The target is arginine decarboxylase proenzyme from Archaea.

Target sequence: MSEREVLQKINSPEGKEDRIIGKHVFGNLYDIDAERLNDKEFLEKLVLEAVDIAHMKLVEIKAWSFGGKKGGVSVIALVEESHIALHTWNEYNYATLDVYTCGEDSDPQSAFAHIVNALNPKRYQMFYADRSSQ

Starting nanobody, numbered sequentially along the chain: QWQLVESGGGLVQAGGSLRLSCTASGFTVSKVMTGWYRQTAGNEREWVAWILRRGSTAYADSVKGRFTISRDNAKNTVYLQMNSLKPEDTAVYYCAAKDVDNVEDPNEIYWGQGTPVTVSS

The two are predicted to dock like this:
């Protein structure tokens, strides 16, 4: 770091970064008992619990069941900090989960873990993405 | 010891209103998820409403627009305002609390004793 860069940093309010935080924990859940994957009310309550665990504030939640060959349920929670989305395909014993938050104090990993524990997949993948503006 | 005590159940005619109360002791209602379930004979308990720790609310489809859950932190009490009641709302109503941070059993629900509601046609 050059002396000029150090001086500019000292003379600015750079003690705190002014950026958008983005924490995205997402993944794929495999080999789940199909009975729970088609239970819309159970899945909605599970996402509500995840919102609360992650220290998020709910704005709106919507859940609905799909018919047809793939089957399944979708649950989308809009939170002030961003969203949680859970999609199931009961005929494939499969679900996808997204927990995205811009809240500094929110805990998307704990929300993800809660849903994994409740669905009890035999195998899952969990990914992290830093979605921050800088 | 966590305790939940419901009150306010009774007999009411269809189209009427009733307010249930649930007073908690042993814990603070704003530090857990609290809500209501109901049960008819021979069936599992059916979820009705939750109020989250941060105050957000959610409802089962069958009661949306008719029931309102609320919380009074000073009285450590949760309420269920039930309007436009139907005979199908006849059930025993249970106050429920869930500590989502409980590492031993995060799925455990603490139950009240229940308060019966009968909606006559």
């Amino acid at each position: 770091m050059s002396e000029r860069e150090v001086l500019q940093k000292i003379n600015s309010p750079e003690g705190k970064e002014d950026r958008i935080i983005g924490k995205h924990v997402f993944g794929n859940l495999y080999d789940i008992d199909a009975e729970r994957l088609n239970d819309k009310e159970f899945l909605e309550k599970l996402v509500l619990e995840a919102v609360d665990i992650a220290h998020m504030k709910l704005v709106e939640i919507k859940a609905w069941s799909f018919g047809g060959k793939k089957g399944g349920v979708s649950v989308i929670a809009l939170v002030e900090e961003s969203h949680i989305a859970l999609h199931t395909w009961n005929e494939y014993n499969y679900a996808t989960l997204d927990v995205y938050t811009c809240g500094e104090d929110s805990d998307p990993q704990s929300a993800f873990a809660h849903i994994v524990n409740a669905l009890n997949p035999k195998r899952y993948q969990m990914f992290y993405a830093d979605r921050s503006s800088q | 010891q966590w305790q939940l005590v419901e009150s306010g159940g009774g007999l009411v005619q269809a189209g009427g209103s009733l307010r249930l109360s649930c007073t908690a002791s042993g814990f603070t209602v704003s530090k857990v998820m609290t809500g209501w379930y109901r049960q008819t004979a021979g069936n599992e308990r059916e979820w009705v409403a939750w109020i989250l720790r941060r105050g957000s609310t959610a409802y089962a489809d069958s009661v949306k627009g008719r029931f309102t859950i609320s919380r009074d932190n000073a009285k450590n009490t949760v309420y269920l305002q039930m309007n436009s009641l139907k005979p199908e709302d006849t059930a025993v109503y249970y106050c429920a609390a869930k500590d989502v941070d409980n590492v031993e059993d995060p799925n455990e629900i603490y139950w009240g004793q229940g308060t019966p509601v009968t909606v006559s046609s």

Every structure and binding outcome here is computed rather than measured.

## Design 1: Met33 and Arg54

Changing the binder's Met33 to Lys and Arg54 to Asp is predicted to strongly disfavor binding. In the starting nanobody, our reference, Met33 of CDR1 rests against target Glu49 and Asp52, while Arg54 of CDR2 forms a salt bridge with target Glu81. The variant has no reliable modelled position on the target. Asp may repel Glu81, though either replacement could be responsible, and neither is kept.

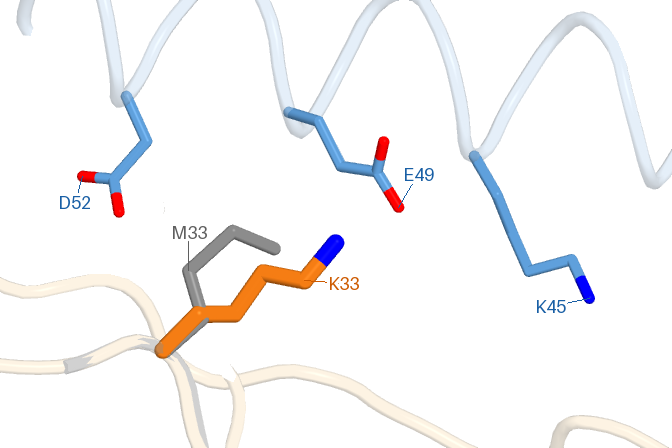
Met33 to Lys, overlaid on the reference pose, with the old side chain gray, the new one orange and target Lys45, Glu49 and Asp52 blue. Throughout, dashed lines are the polar contacts of just the one model drawn; some don't hold up in repeat predictions, and the text doesn't count them.

## Design 2: Arg54 and Thr57

Predicted binding after changing Arg54 to Thr and Thr57 to Tyr is much weaker. Binder Arg54 lies against target His55 as well as pairing with Glu81, whereas Thr57, also in CDR2, only grazes target Leu58. A short, neutral threonine cannot replace that salt bridge, which may be why no convincing complex emerges. The reference stands.

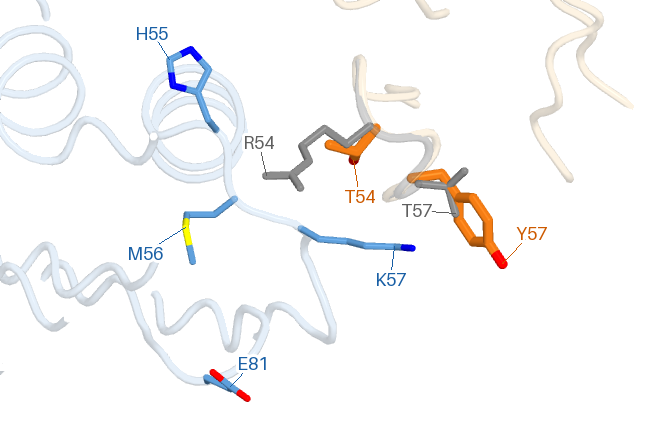
Arg54 to Thr and Thr57 to Tyr, with target His55, Met56, Lys57 and Glu81.

## Design 3: Leu52 and Tyr59

With Leu52 to Glu and Tyr59 to Val in CDR2, expected affinity falls far below the reference. Binder Leu52 sits against target Asp52, and Tyr59 brushes target Glu44. The new contacts cannot be trusted, but glutamate would plausibly put one negative charge beside another. Both replacements are dropped.

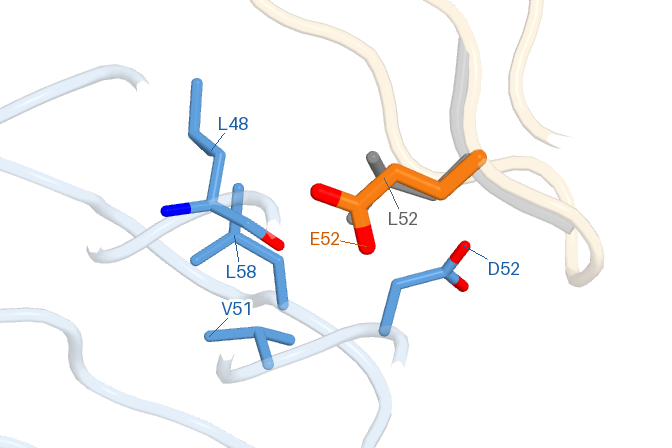
Leu52 to Glu, overlaid on the reference pose, with target Leu48, Val51, Asp52 and Leu58.

## Design 4: Met33 and Leu52

The computed outcome of Met33 to Thr and Leu52 to Val is a large loss of binding. Both original binder side chains touch target Asp52. Threonine and valine are shorter and branch close to the backbone, so they may fail to reach that helix. The variant's placement is too uncertain to check this, and the reference stays.

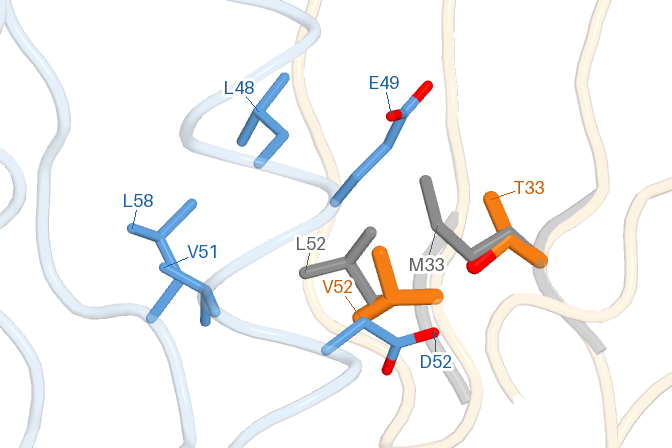
Met33 to Thr and Leu52 to Val, overlaid on the reference pose, near target Glu49, Val51 and Asp52.

## Design 5: Thr57 and Val100

The binder bearing Thr57 to Arg and Val100 to Asp is predicted to engage the target far less tightly than the reference. Val100 in CDR3 nestles against target Glu49 and Ile53. Aspartate would seem to suit neither an acidic neighbor nor a greasy one, although the bulky new arginine could also interfere. No dependable binding arrangement appears, and the pair is set aside.

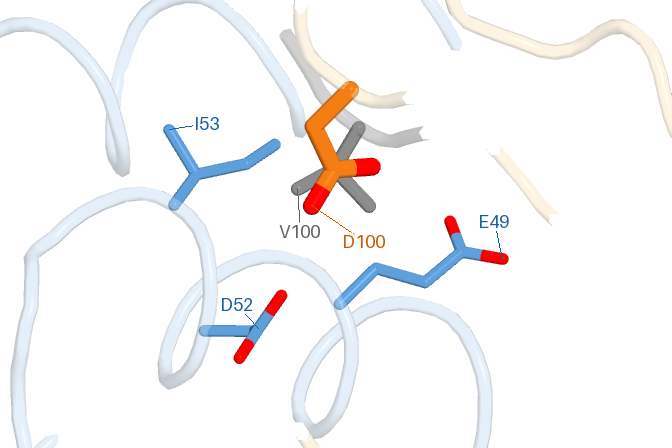
Val100 to Asp, with target Glu49, Asp52 and Ile53.

## Design 6: Leu52 and Arg53

Changing Leu52 to Lys and Arg53 to Asn in CDR2 heavily disfavors modelled binding. Binder Arg53 holds target Asp52 through close packing, a salt bridge and hydrogen bonds involving both backbones. Asparagine lacks its charge and reach. The new lysine might in principle pair with Asp52, but the variant finds no clear seat on the target and is discarded.

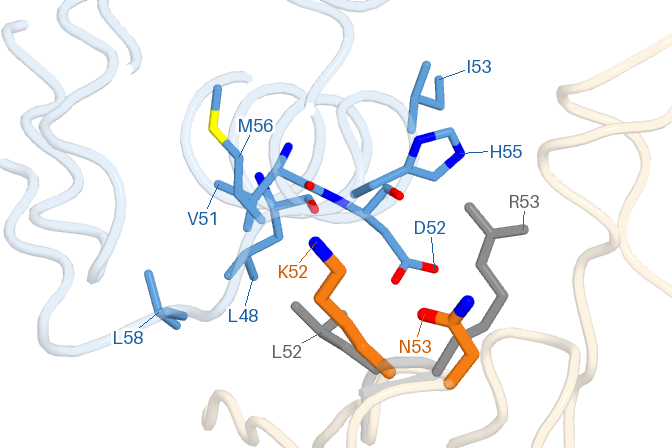
Leu52 to Lys and Arg53 to Asn, overlaid on the reference pose, near target Val51, Asp52 and Ile53.

## Design 7: Arg53 and Arg54

After Arg53 to Ser and Arg54 to Gly, binding is expected to be much weaker. These replacements remove the binder's charged partners for target Asp52 and Glu81, and glycine may also loosen the loop. Either effect could account for the poorly defined complex. The reference keeps both arginines.

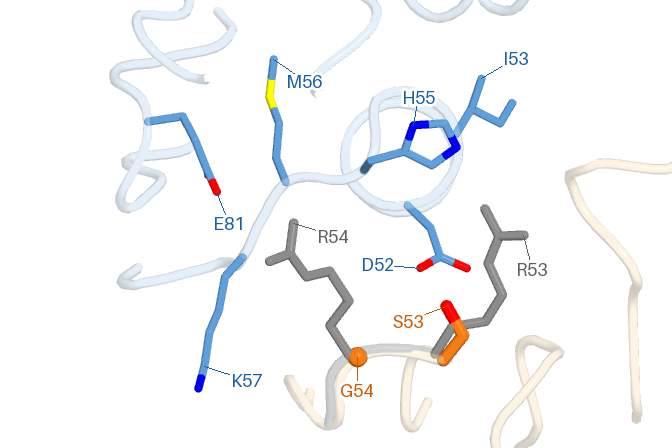
Arg53 to Ser and Arg54 to Gly, overlaid on the reference pose, near target Asp52, His55 and Glu81.

## Design 8: Ser56 and Ala58

With Ser56 to Met and Ala58 to Val, predicted affinity is sharply diminished. In the binder's CDR2, Ser56 hydrogen bonds to the backbone of target Leu58, and Ala58 fits against target Leu48. Larger side chains may crowd this close approach, though there is no credible model of the new contacts. Neither replacement carries forward.

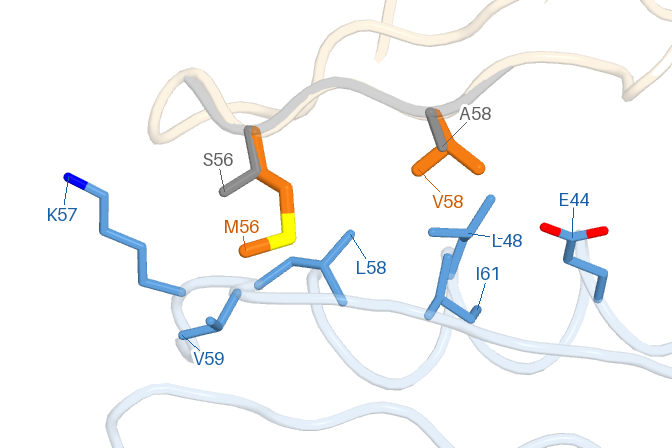
Ser56 to Met and Ala58 to Val, overlaid on the reference pose, near target Leu48, Lys57 and Leu58.

## Design 9: Met33 and Arg53

The result of Met33 to Tyr and Arg53 to Tyr is a major loss of predicted binding. Two flexible binder side chains that meet target Asp52 give way to broad, neutral rings. Poor fit and the missing salt bridge are both reasonable suspects, since the variant's docking remains unresolved. The reference is unchanged.

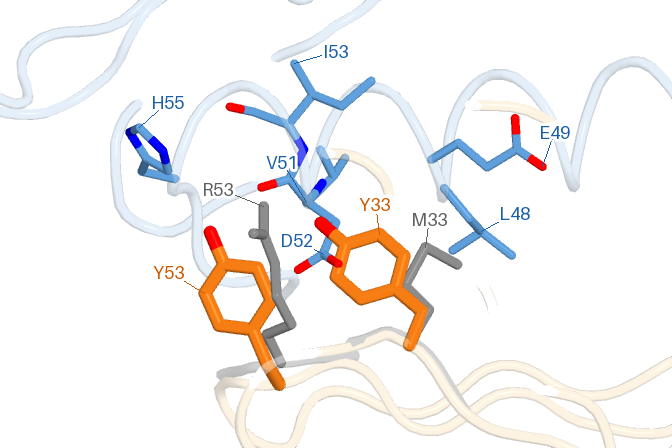
Met33 to Tyr and Arg53 to Tyr, overlaid on the reference pose, near target Glu49, Asp52 and His55.

## Design 10: Ser56 and Thr57

A binder carrying Ser56 to Ala and Thr57 to Val is modelled as holding the target far less tightly. Each replacement removes a hydroxyl near target Leu58. Losing the serine's hydrogen bond may matter, as may an effect of valine on loop shape. These modest chemical changes leave the binding position in doubt, and both are dropped.

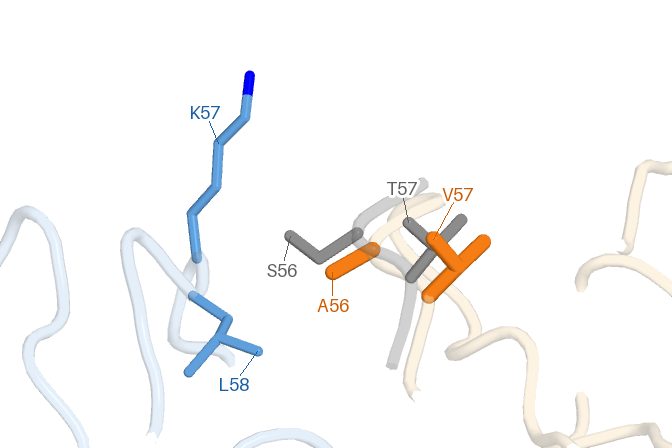
Ser56 to Ala and Thr57 to Val, with target Lys57 and Leu58.

## Design 11: Ser56 and Val103

Changing Ser56 to Asp and Val103 to Pro strongly disfavors computed binding. Binder Ser56 bonds to target Leu58, while Val103 in CDR3 has no consistent target contact. Aspartate adds charge and proline restricts the backbone, but without a trustworthy complex the contacts do not explain the loss. The starting nanobody remains the reference.

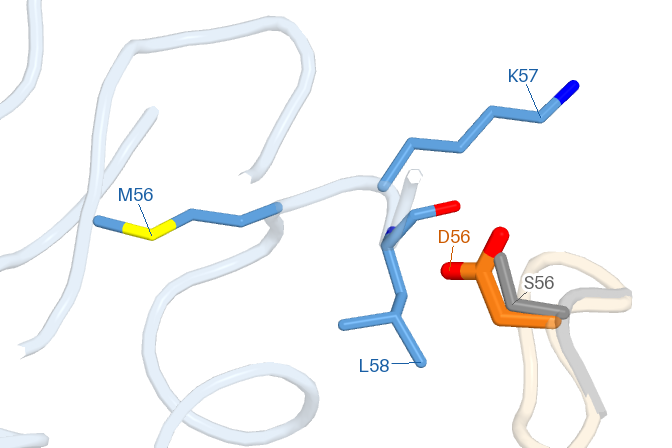
Ser56 to Asp, overlaid on the reference pose, with target Met56, Lys57 and Leu58.

## Design 12: Ser56 and Tyr59

Binding after Ser56 to Asn and Tyr59 to Trp is predicted to be far weaker. Both binder side chains grow, one beside target Leu58 and the other at the fringe of target Glu44. Asparagine can still form hydrogen bonds, so geometry may be the difficulty, but the variant cannot be placed with any certainty. It is not kept.

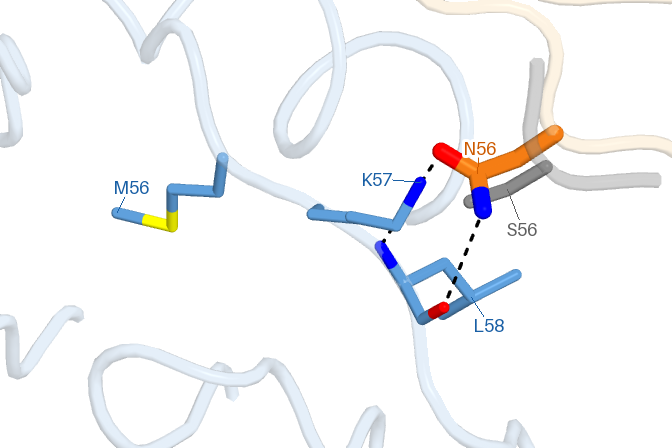
Ser56 to Asn, with target Met56, Lys57 and Leu58.

## Design 13: Ser56 and Asn107

With Ser56 to Asp and Asn107 to Tyr, predicted affinity improves greatly over the reference. Binder Asp56 preserves the hydrogen bond to the backbone of target Leu58 and adds a salt bridge with target Lys57. In CDR3, where Asn107 only skims target His114, Tyr107 lies against His114 and Ala118 and hydrogen bonds to both their backbones.

Binder Pro106 also gains contact with His114, and binder Asp61 no longer sits close to the like charge of target Glu44. Tyrosine's ring and hydroxyl plausibly anchor CDR3 on another helix, although either replacement could contribute. This design becomes the reference.

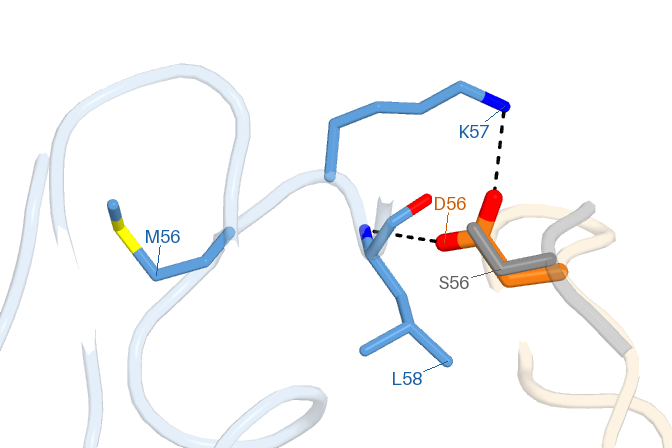
Ser56 to Asp, with target Met56, Lys57 and Leu58.

## Design 14: Asp56 and Tyr107

The outcome of Asp56 to Ser and Tyr107 to Leu is a predicted loss of binding. Serine keeps the bond to target Leu58 but gives up the salt bridge with Lys57. Leucine touches target Phe42 instead of His114 and Ala118, and binder Pro106 loses its contact too. Both sites may share the cost, so the reference retains Asp56 and Tyr107.

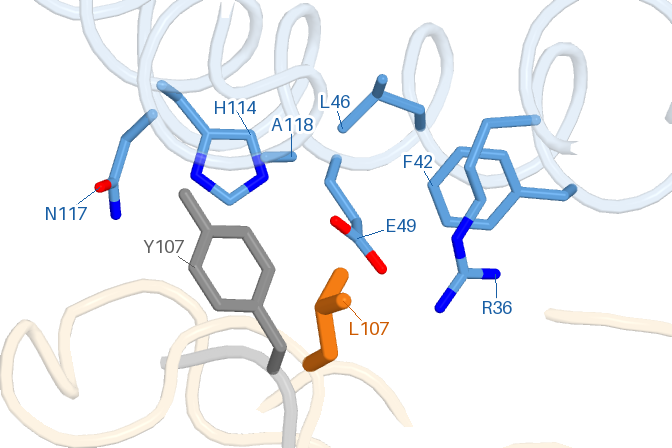
Tyr107 to Leu, with target residues including Phe42, His114, Asn117 and Ala118.

## Design 15: Asp56 and Tyr107

The binder bearing Asp56 to Ala and Tyr107 to Phe is expected to engage the target less tightly than the reference. Phenylalanine rests on target His114, Asn117 and Ala118 but lacks the hydroxyl for the hydrogen bonds. Alanine touches target Leu58 with neither a hydrogen bond nor a salt bridge. This suggests that polar contacts matter at one or both sites. Design 13 stays the reference.

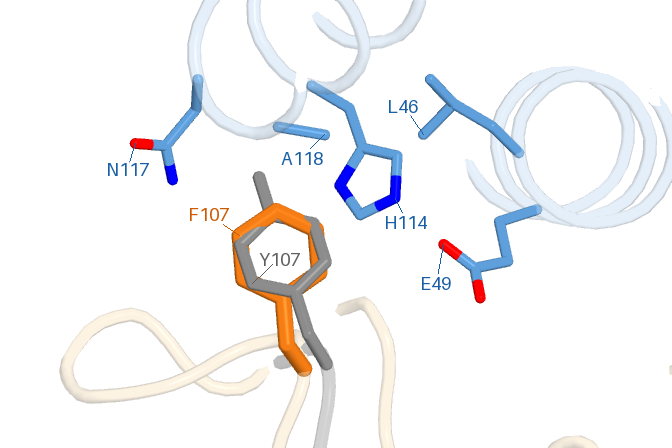
Tyr107 to Phe, with target Leu46, Glu49, His114, Asn117 and Ala118.

## Design 16: Asp56 and Val103

Changing Asp56 to Ser and Val103 to Pro favors predicted binding. Serine keeps the bond to target Leu58 but loses the salt bridge with Lys57, and binder Tyr37 loses a hydrogen bond to target Lys45. Pro103, like valine, makes no lasting target contact, so the contacts do not explain the gain. Proline might steady CDR3 in a shape that suits Tyr107, which design 11 lacks. Both replacements are kept.

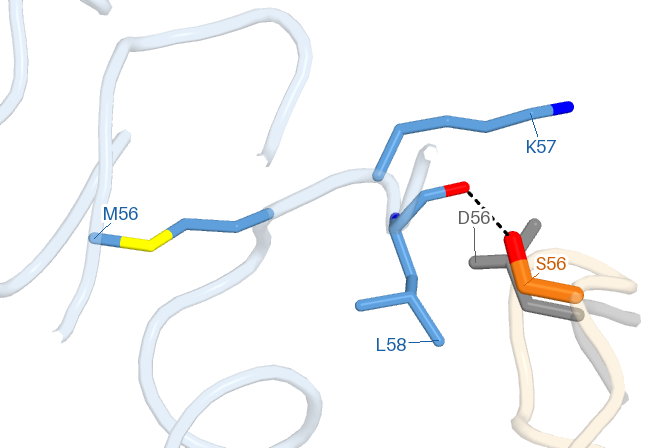
Asp56 to Ser, with target Met56, Lys57 and Leu58.

## What this target wants from a binder

The best design overall is design 16, predicted to bind far better than the start. Its net replacements are Val103 to Pro and Asn107 to Tyr.

Final sequence: QWQLVESGGGLVQAGGSLRLSCTASGFTVSKVMTGWYRQTAGNEREWVAWILRRGSTAYADSVKGRFTISRDNAKNTVYLQMNSLKPEDTAVYYCAAKDVDNPEDPYEIYWGQGTPVTVSS

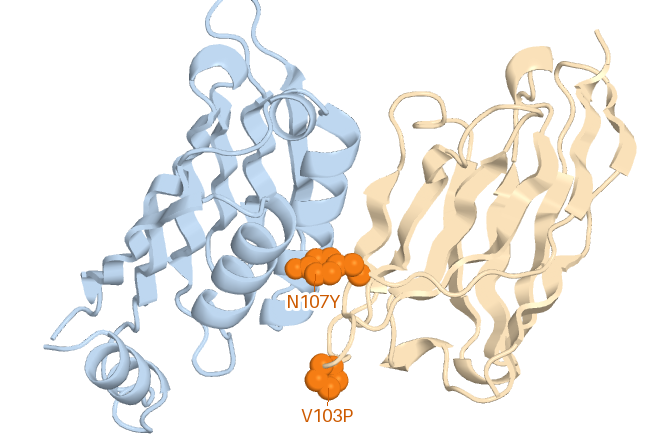
The final complex, with the target pale blue, the binder pale orange, and the changed side chains Pro103 and Tyr107 as orange spheres.

The predictions favor positive side chains facing the target's acids: binder Arg53 with target Asp52, Arg54 with Glu81, and Lys98 with Glu49. Binder Asp61 adds the reverse pairing with target Lys40. Nonpolar binder residues Met33, Trp47, Leu52, Ala58 and Val100 cover the target helix from Glu41 to Ile53. The case for Trp47, Asp61 and Lys98 rests on modelled contacts alone.

At binder position 107, the predictions favor tyrosine, which offers both packing and hydrogen bonds to target His114, Asn117 and Ala118, with binder Pro106 alongside. When Tyr107 is present, binder position 56 accepts Ser or Asp, small polar residues that bond to the backbone of target Leu58. The best combination pairs Ser56 with Pro103.

The predictions argue against removing the CDR2 arginines, putting acids at binder positions 52, 54 or 100, shortening Met33 and Leu52, or enlarging Ser56 and Ala58. Because every design changes two residues at once, these preferences are firmer for the combinations than for any single replacement.